Student: The target is a DUF3617 family protein from Nocardioides immobilis: MLLANATPASAVTLWTKGFRPTGDVDGAGQIVREGLLGVGCERGNRLTIELTLTQGDAVGSATREFQCDGEPRDAVMVIHATTGLFEEGRAQVEATATERDKDGNVIDTVHKTPTITLQD

The starting nanobody, numbered sequentially along its chain, is: QVQLVESGGGLVQAGGSLRLSCAVSGRTSNVRTVGWFRQAPGKEREFVAGIRLSSGFTYVADSAKGRFTISRDNAKNSVYLQMDSLKPEDTALYYCAASPLFLLLLGSRPSLWSYWGQGTQVTVSS

Folding the sequences together gives this model.
Amino acid sequence: MLLANATPASAVTLWTKGFRPTGDVDGAGQIVREGLLGVGCERGNRLTIELTLTQGDAVGSATREFQCDGEPRDAVMVIHATTGLFEEGRAQVEATATERDKDGNVIDTVHKTPTITLQD
Amino acid sequence: QVQLVESGGGLVQAGGSLRLSCAVSGRTSNVRTVGWFRQAPGKEREFVAGIRLSSGFTYVADSAKGRFTISRDNAKNSVYLQMDSLKPEDTALYYCAASPLFLLLLGSRPSLWSYWGQGTQVTVSS
Repeated sequence: MLLANATPASAVTLWTKGFRPTGDVDGAGQIVREGLLGVGCERGNRLTIELTLTQGDAVGSATREFQCDGEPRDAVMVIHATTGLFEEGRAQVEATATERDKDGNVIDTVHKTPTITLQD
Repeated sequence: QVQLVESGGGLVQAGGSLRLSCAVSGRTSNVRTVGWFRQAPGKEREFVAGIRLSSGFTYVADSAKGRFTISRDNAKNSVYLQMDSLKPEDTALYYCAASPLFLLLLGSRPSLWSYWGQGTQVTVSS
């Protein structure tokens, strides 16, 4: 029997582990691949992740949707530069994960704003 | 290109309300965030509120929190700023702006907004 926190305020788990500390930038600086760790939500719900990556003048956005089955999973976000080019070094992430039930009602929203390191 | 046309500005007494509208047209398929900025005479342009068109998620600057509400009507390609409990300090030229990026906290940075309207004047008398 598990009694540590019988009814946590965020009983719906969207995203438990965050981001890989490093992301991969391509040689041209146009594409970044970044790992998301432990992404998931309740079975039957949908999860949408919206992300913007910035590094100086370089910026790009990406989105990804998941049909949840109750198990956290690792995933990859692929970000294309919209302005400028990415390079090795620190970059700033702003990400929003929104969980919705089968009727489209928002169940939970999580924001994460980590700094990651881009590597070639 | 994307065109933004604001309307709904005007003169109102303190404590009153106005609703601003922003009609978004042109190549709207890549517009992800729409927002409102304002600029009072002698001041820098200041972020007021933003909304992500696909999710409906919103963010309102601290100076307007509790008084201003941003909303959307995707069928009409329009975004609205409902301004309640207006104060003389809210007097400014209000701009609609749009971005291909998913903005929320970063929305305070004007350089991340690709398209701008001409602005609509809001004047709040005491």

Tutor: All structures and binding effects here are computed estimates, awaiting experimental confirmation.

Student: What does the first candidate, L101F with R109K, do?

Tutor: In CDR3, L101 rests on target V59 and G60, while R109 grazes target G56. Predicted binding is much weaker, with no reliable pose. A rigid ring may crowd position 101, though either replacement could be responsible.

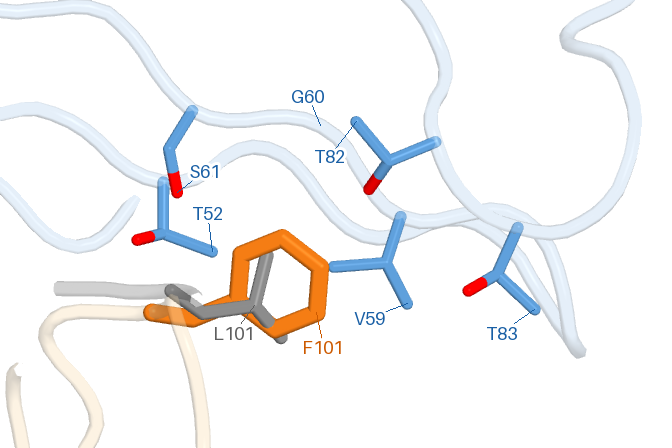
L101F near target V59 and G60, with the old side chain gray, the new one orange and target residues blue. Each close-up shows one of several predicted models, with close polar atoms joined by dashes; the text counts only contacts that most of the models share.

Student: What about R52L with L104T?

Tutor: R52, in CDR2, forms a salt bridge with target E50 and hydrogen-bonds to target T96. L104, in CDR3, leans on target H111 and bonds through its backbone to target E94. The pair is predicted to be harmless, but no better. L52 packs against T96, and T104 keeps the old contacts while adding hydrogen bonds to E94 and H111. The salt bridge may be dispensable, or its loss offset. The starting design remains the template.

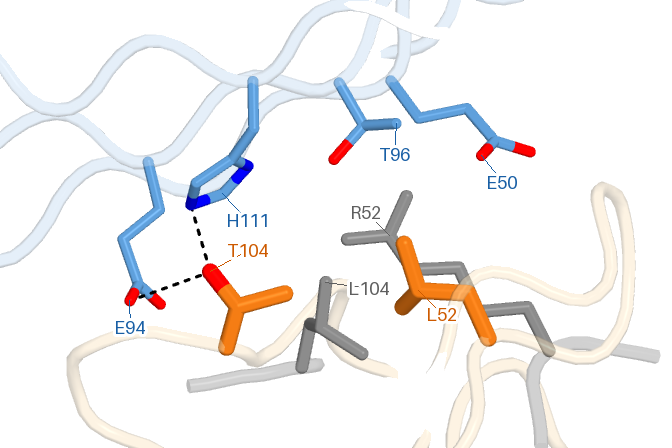
R52L and L104T with target E50, E94, T96 and H111.

Student: And S54R, F57N and R109L together?

Tutor: In CDR2, S54 hydrogen-bonds to target E50 and F57 lies against target H111; R109 only brushes target G56. The modelled interface deteriorates sharply, leaving no dependable pose. Losing the small hydroxyl or the aromatic ring could explain it.

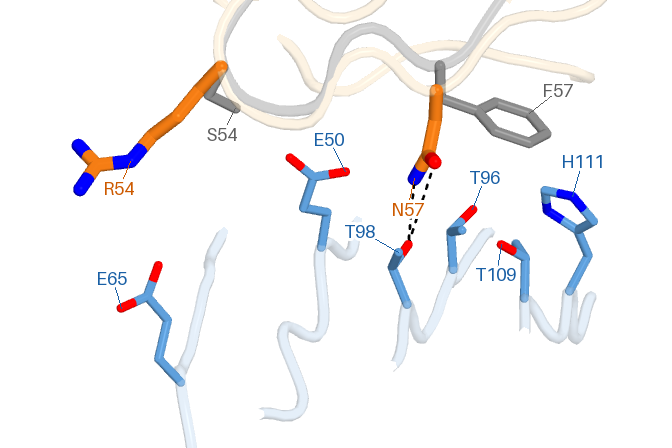
S54R and F57N with target E50 and H111.

Student: What happens with P100L alone?

Tutor: P100, in CDR3, has only marginal contact with target T82. The candidate underperforms in silico, and its placement is uncertain. Contacts explain little here; proline's rigidity may help shape the loop.

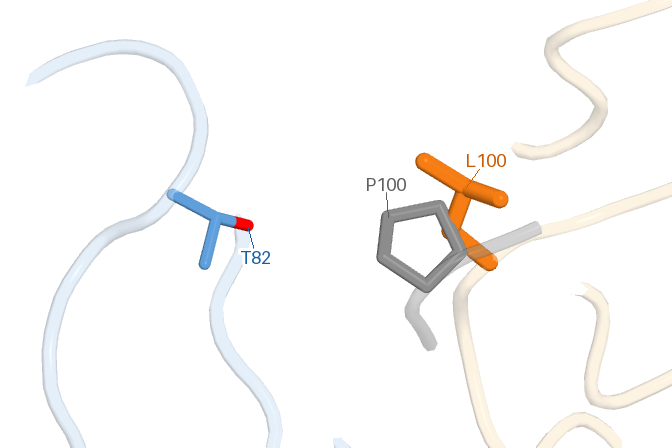
P100L beside target T82.

Student: How about R52L, L101T and L112Y?

Tutor: R52 bonds to target E50 and T96, L101 covers target V59 and G60, and L112, in CDR3, skims V59. The modelled interface improves greatly, making this the template. L52 packs on T96, and T101 on target T52. Y112 lies against target T54 and V59 and hydrogen-bonds to the backbone of target G56. Tyrosine plausibly suits this spot by combining a broad ring with a hydroxyl, but no replacement can be credited individually.

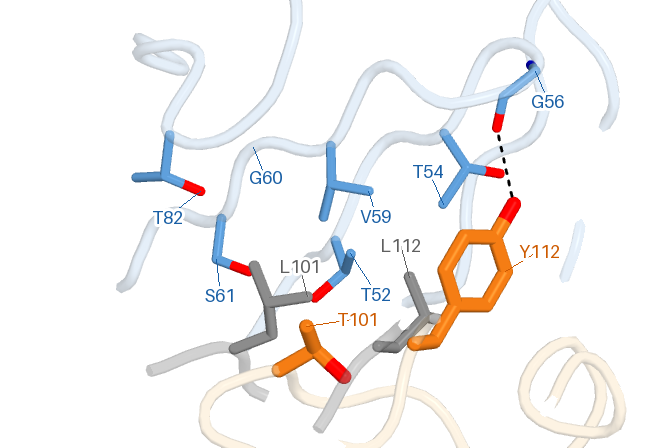
L101T and L112Y with target T52, T54, G56 and V59.

Student: What does L104R do to that template?

Tutor: L104 holds target E94 through its backbone. The replacement is predicted to be very harmful, and no convincing pose emerges. Despite the nearby acid, arginine may be too long to fit while preserving that bond.

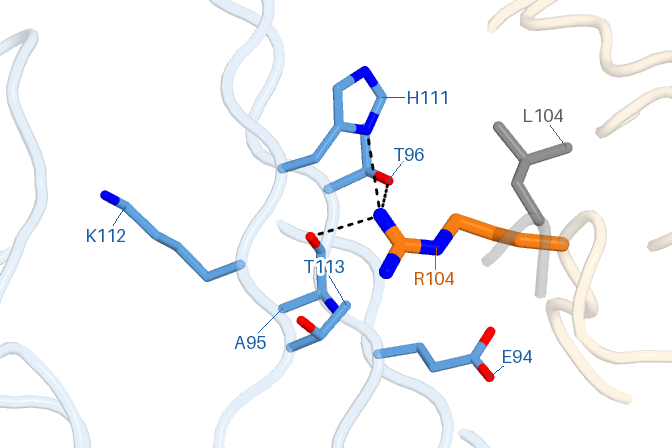
L104R with target E94, H111 and K112.

Student: And S55D, F57V and Y112F?

Tutor: S55, in CDR2, touches target T98, and F57 meets target H111. Y112 contacts target T54, V59 and G56. Predicted binding is far weaker, without a settled pose. Phenylalanine cannot make the bond to G56, but the added charge at 55 or the lost ring at 57 might matter as much.

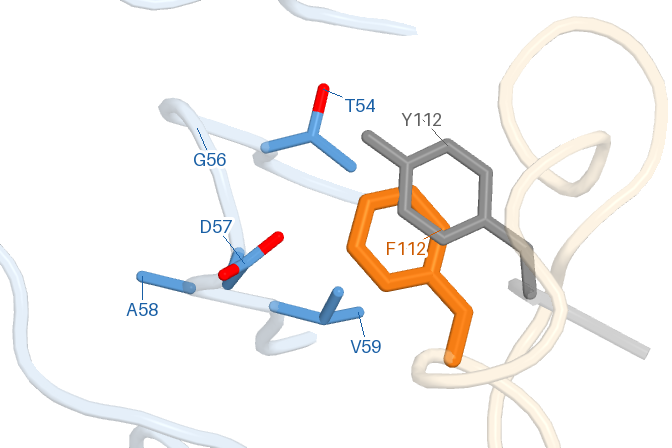
Y112F with target T54, G56 and V59.

Student: What about L52S?

Tutor: L52 sits against target T96. The candidate underperforms badly in silico and cannot be placed reliably. Arginine and leucine both reach T96, so serine is probably too short.

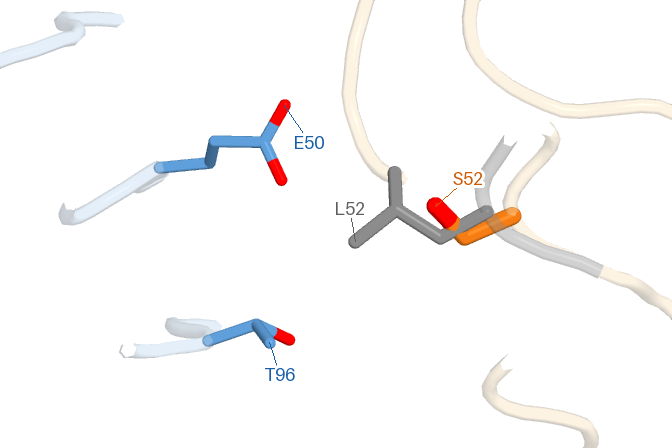
L52S with target E50 and T96.

Student: How do F102P and Y112H fare?

Tutor: F102, in CDR3, spreads over target E50, L51 and S61, with a backbone bond to target T52. Y112 spans target T54, V59 and G56. The modelled interface deteriorates severely, with no trustworthy pose. Proline lacks both the aromatic ring and a backbone NH, and histidine may not match tyrosine's reach.

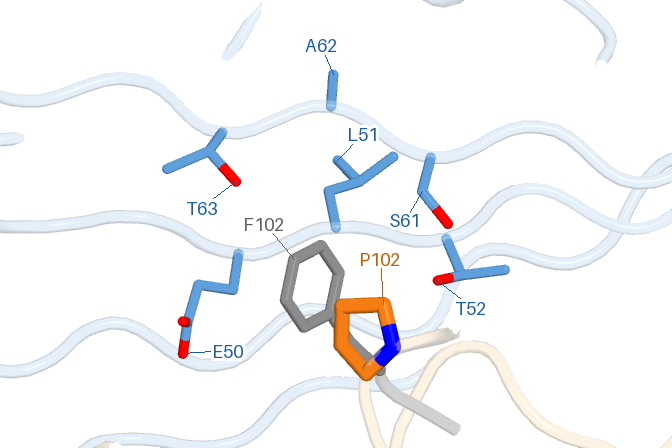
F102P, laid onto the earlier design's pose, with target E50, L51, T52 and S61.

Student: And F102H, L104D and L105V?

Tutor: F102 covers target E50, L51 and S61 and bonds to T52. L104 and L105 both make backbone bonds to target E94, and L105 also touches target H111 and T113. Together the replacements are predicted to be very harmful, leaving the pose unresolved. Repulsion between D104 and E94 is one possible cause.

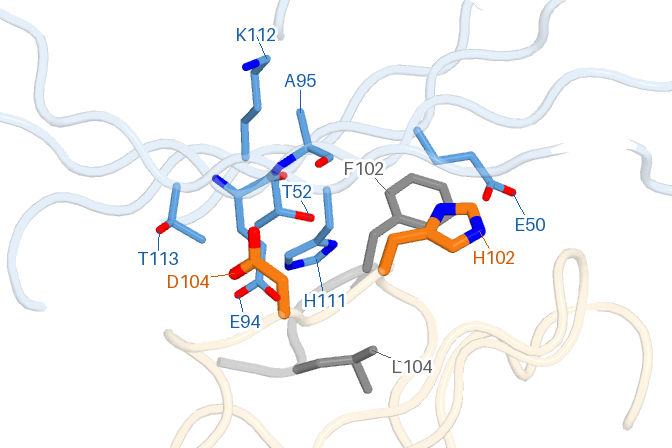
F102H and L104D, laid onto the earlier design's pose, with target E50, T52 and E94.

Student: What about L105R with G107T?

Tutor: L105 bonds to target E94 and rests on target H111 and T113, while G107, also in CDR3, hardly reaches E94. This candidate outperforms the template in silico and takes its place. R105 keeps the backbone bond and the T113 contact; T107 has no consistent partner. Positive charge near E94 may help, although no salt bridge appears, or threonine may steady the loop.

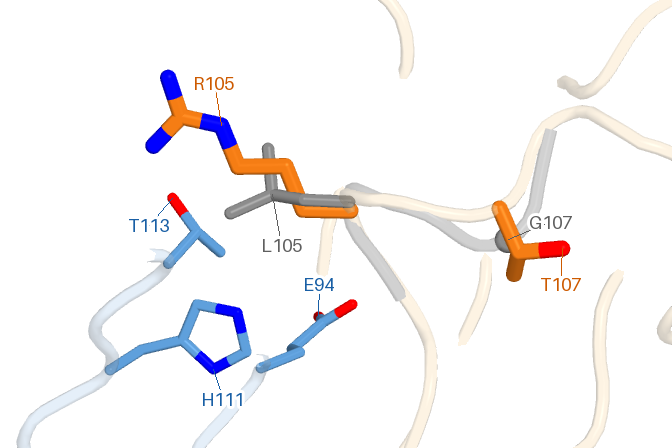
L105R and G107T with target E94, H111 and T113.

Student: What happens when F102P is paired with L104V?

Tutor: F102 lies over target E50, L51 and S61 and bonds to T52; L104 bonds to target E94. Predicted binding is weaker. V104 preserves its backbone bond, and P102 still touches E50 and L51 but loses S61 and the T52 bond. Those losses probably outweigh new contacts from binder L52 to E50 and binder T101 to S61, though valine may contribute.

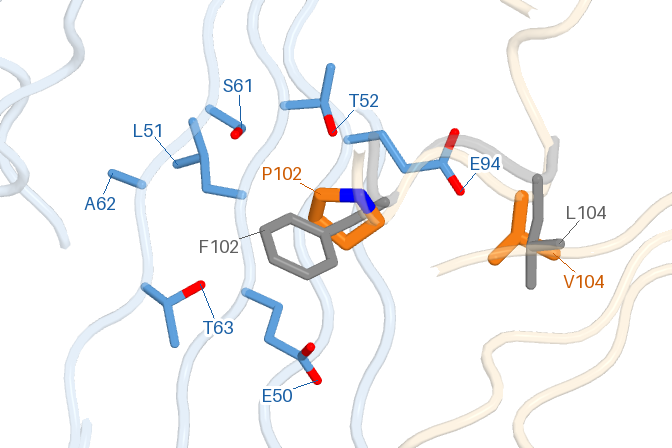
F102P and L104V with target E50, L51, T52, S61 and E94.

Student: And S54G with L106I?

Tutor: S54 hydrogen-bonds to target E50 and has a backbone-mediated bond with target R100. L106, in CDR3, packs on target Q92 and E94, with a backbone bond to E94. The modelled interface deteriorates markedly. G54 keeps only the R100 bond. I106 retains its contacts and adds target T113, which binder R105 loses. The missing serine hydroxyl is a plausible cause, but isoleucine's branching may also disturb the loop.

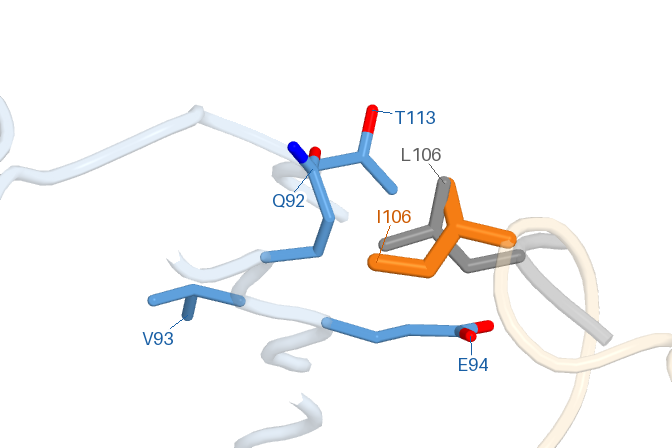
L106I with target Q92, E94 and T113.

Student: How about S55N and F57K?

Tutor: S55 touches target T98, and F57 rests on target T109 and H111. This pair underperforms heavily in silico, with no credible pose. Lysine may be a poor substitute for a flat ring, or asparagine may crowd T98.

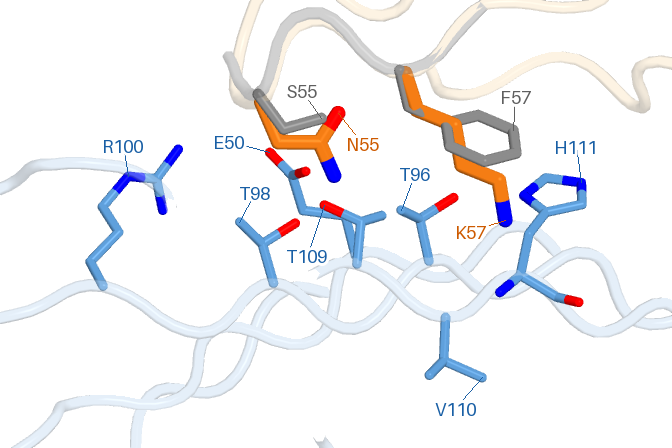
S55N and F57K, laid onto the earlier design's pose, with target T98, T109 and H111.

Student: What does R105K do?

Tutor: R105 has a backbone bond to target E94 and leans on target T113. The replacement is predicted to be helpful, and is kept. K105 makes the same contacts, so they don't explain the gain; its slimmer tip may fit more easily.

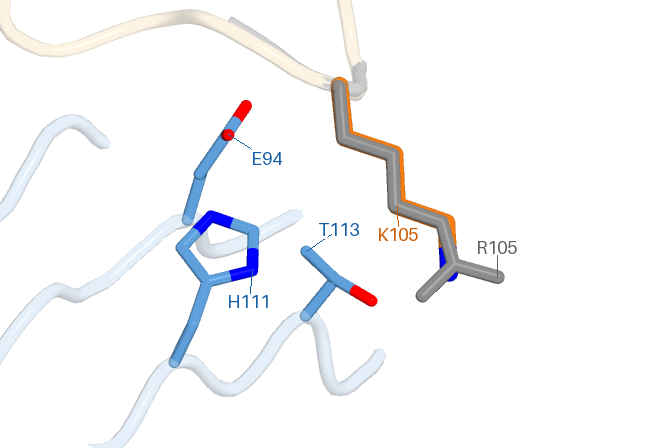
R105K with target E94, H111 and T113.

Student: Which design is best overall?

Tutor: That last candidate, carrying R52L, L101T, L105K, G107T and L112Y. Its modelled pose is confident, and predicted binding is far stronger than at the start.

Its sequence is: QVQLVESGGGLVQAGGSLRLSCAVSGRTSNVRTVGWFRQAPGKEREFVAGILLSSGFTYVADSAKGRFTISRDNAKNSVYLQMDSLKPEDTALYYCAASPTFLLKLTSRPSYWSYWGQGTQVTVSS

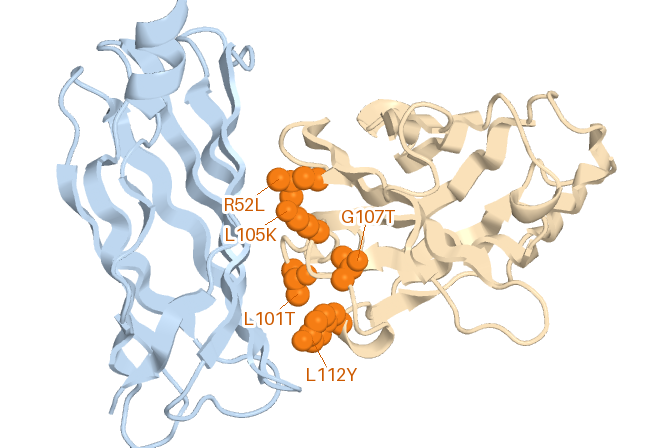
The final complex, with the target pale blue, the binder pale orange and side chains that differ from the start as orange spheres.

Student: So what does this target want from a binder?

Tutor: The predictions favor a CDR3 lying across the target's strands, with the backbone of binder residues 104 to 106 bonded to target E94. They favor a modest, uncharged side chain at 104, lysine over arginine at 105, and proline retained at 100. Binder L103 and L106 supply packing, and R109 pairs with target D57. In CDR2, position 52 needs enough length to reach target T96, and leucine suffices.

Evidence from combined replacements is less certain, but it favors phenylalanine at binder 102 over target E50, L51 and S61, tyrosine at 112 reaching target G56, and threonine at 101. It also supports serines at 54 and 55, beside target E50 and T98, and phenylalanine at 57 against target H111.

The predictions argue against serine at 52, arginine at 104 and leucine at 100, and more tentatively against an acid at 104 or replacing the aromatics at 57, 102 and 112.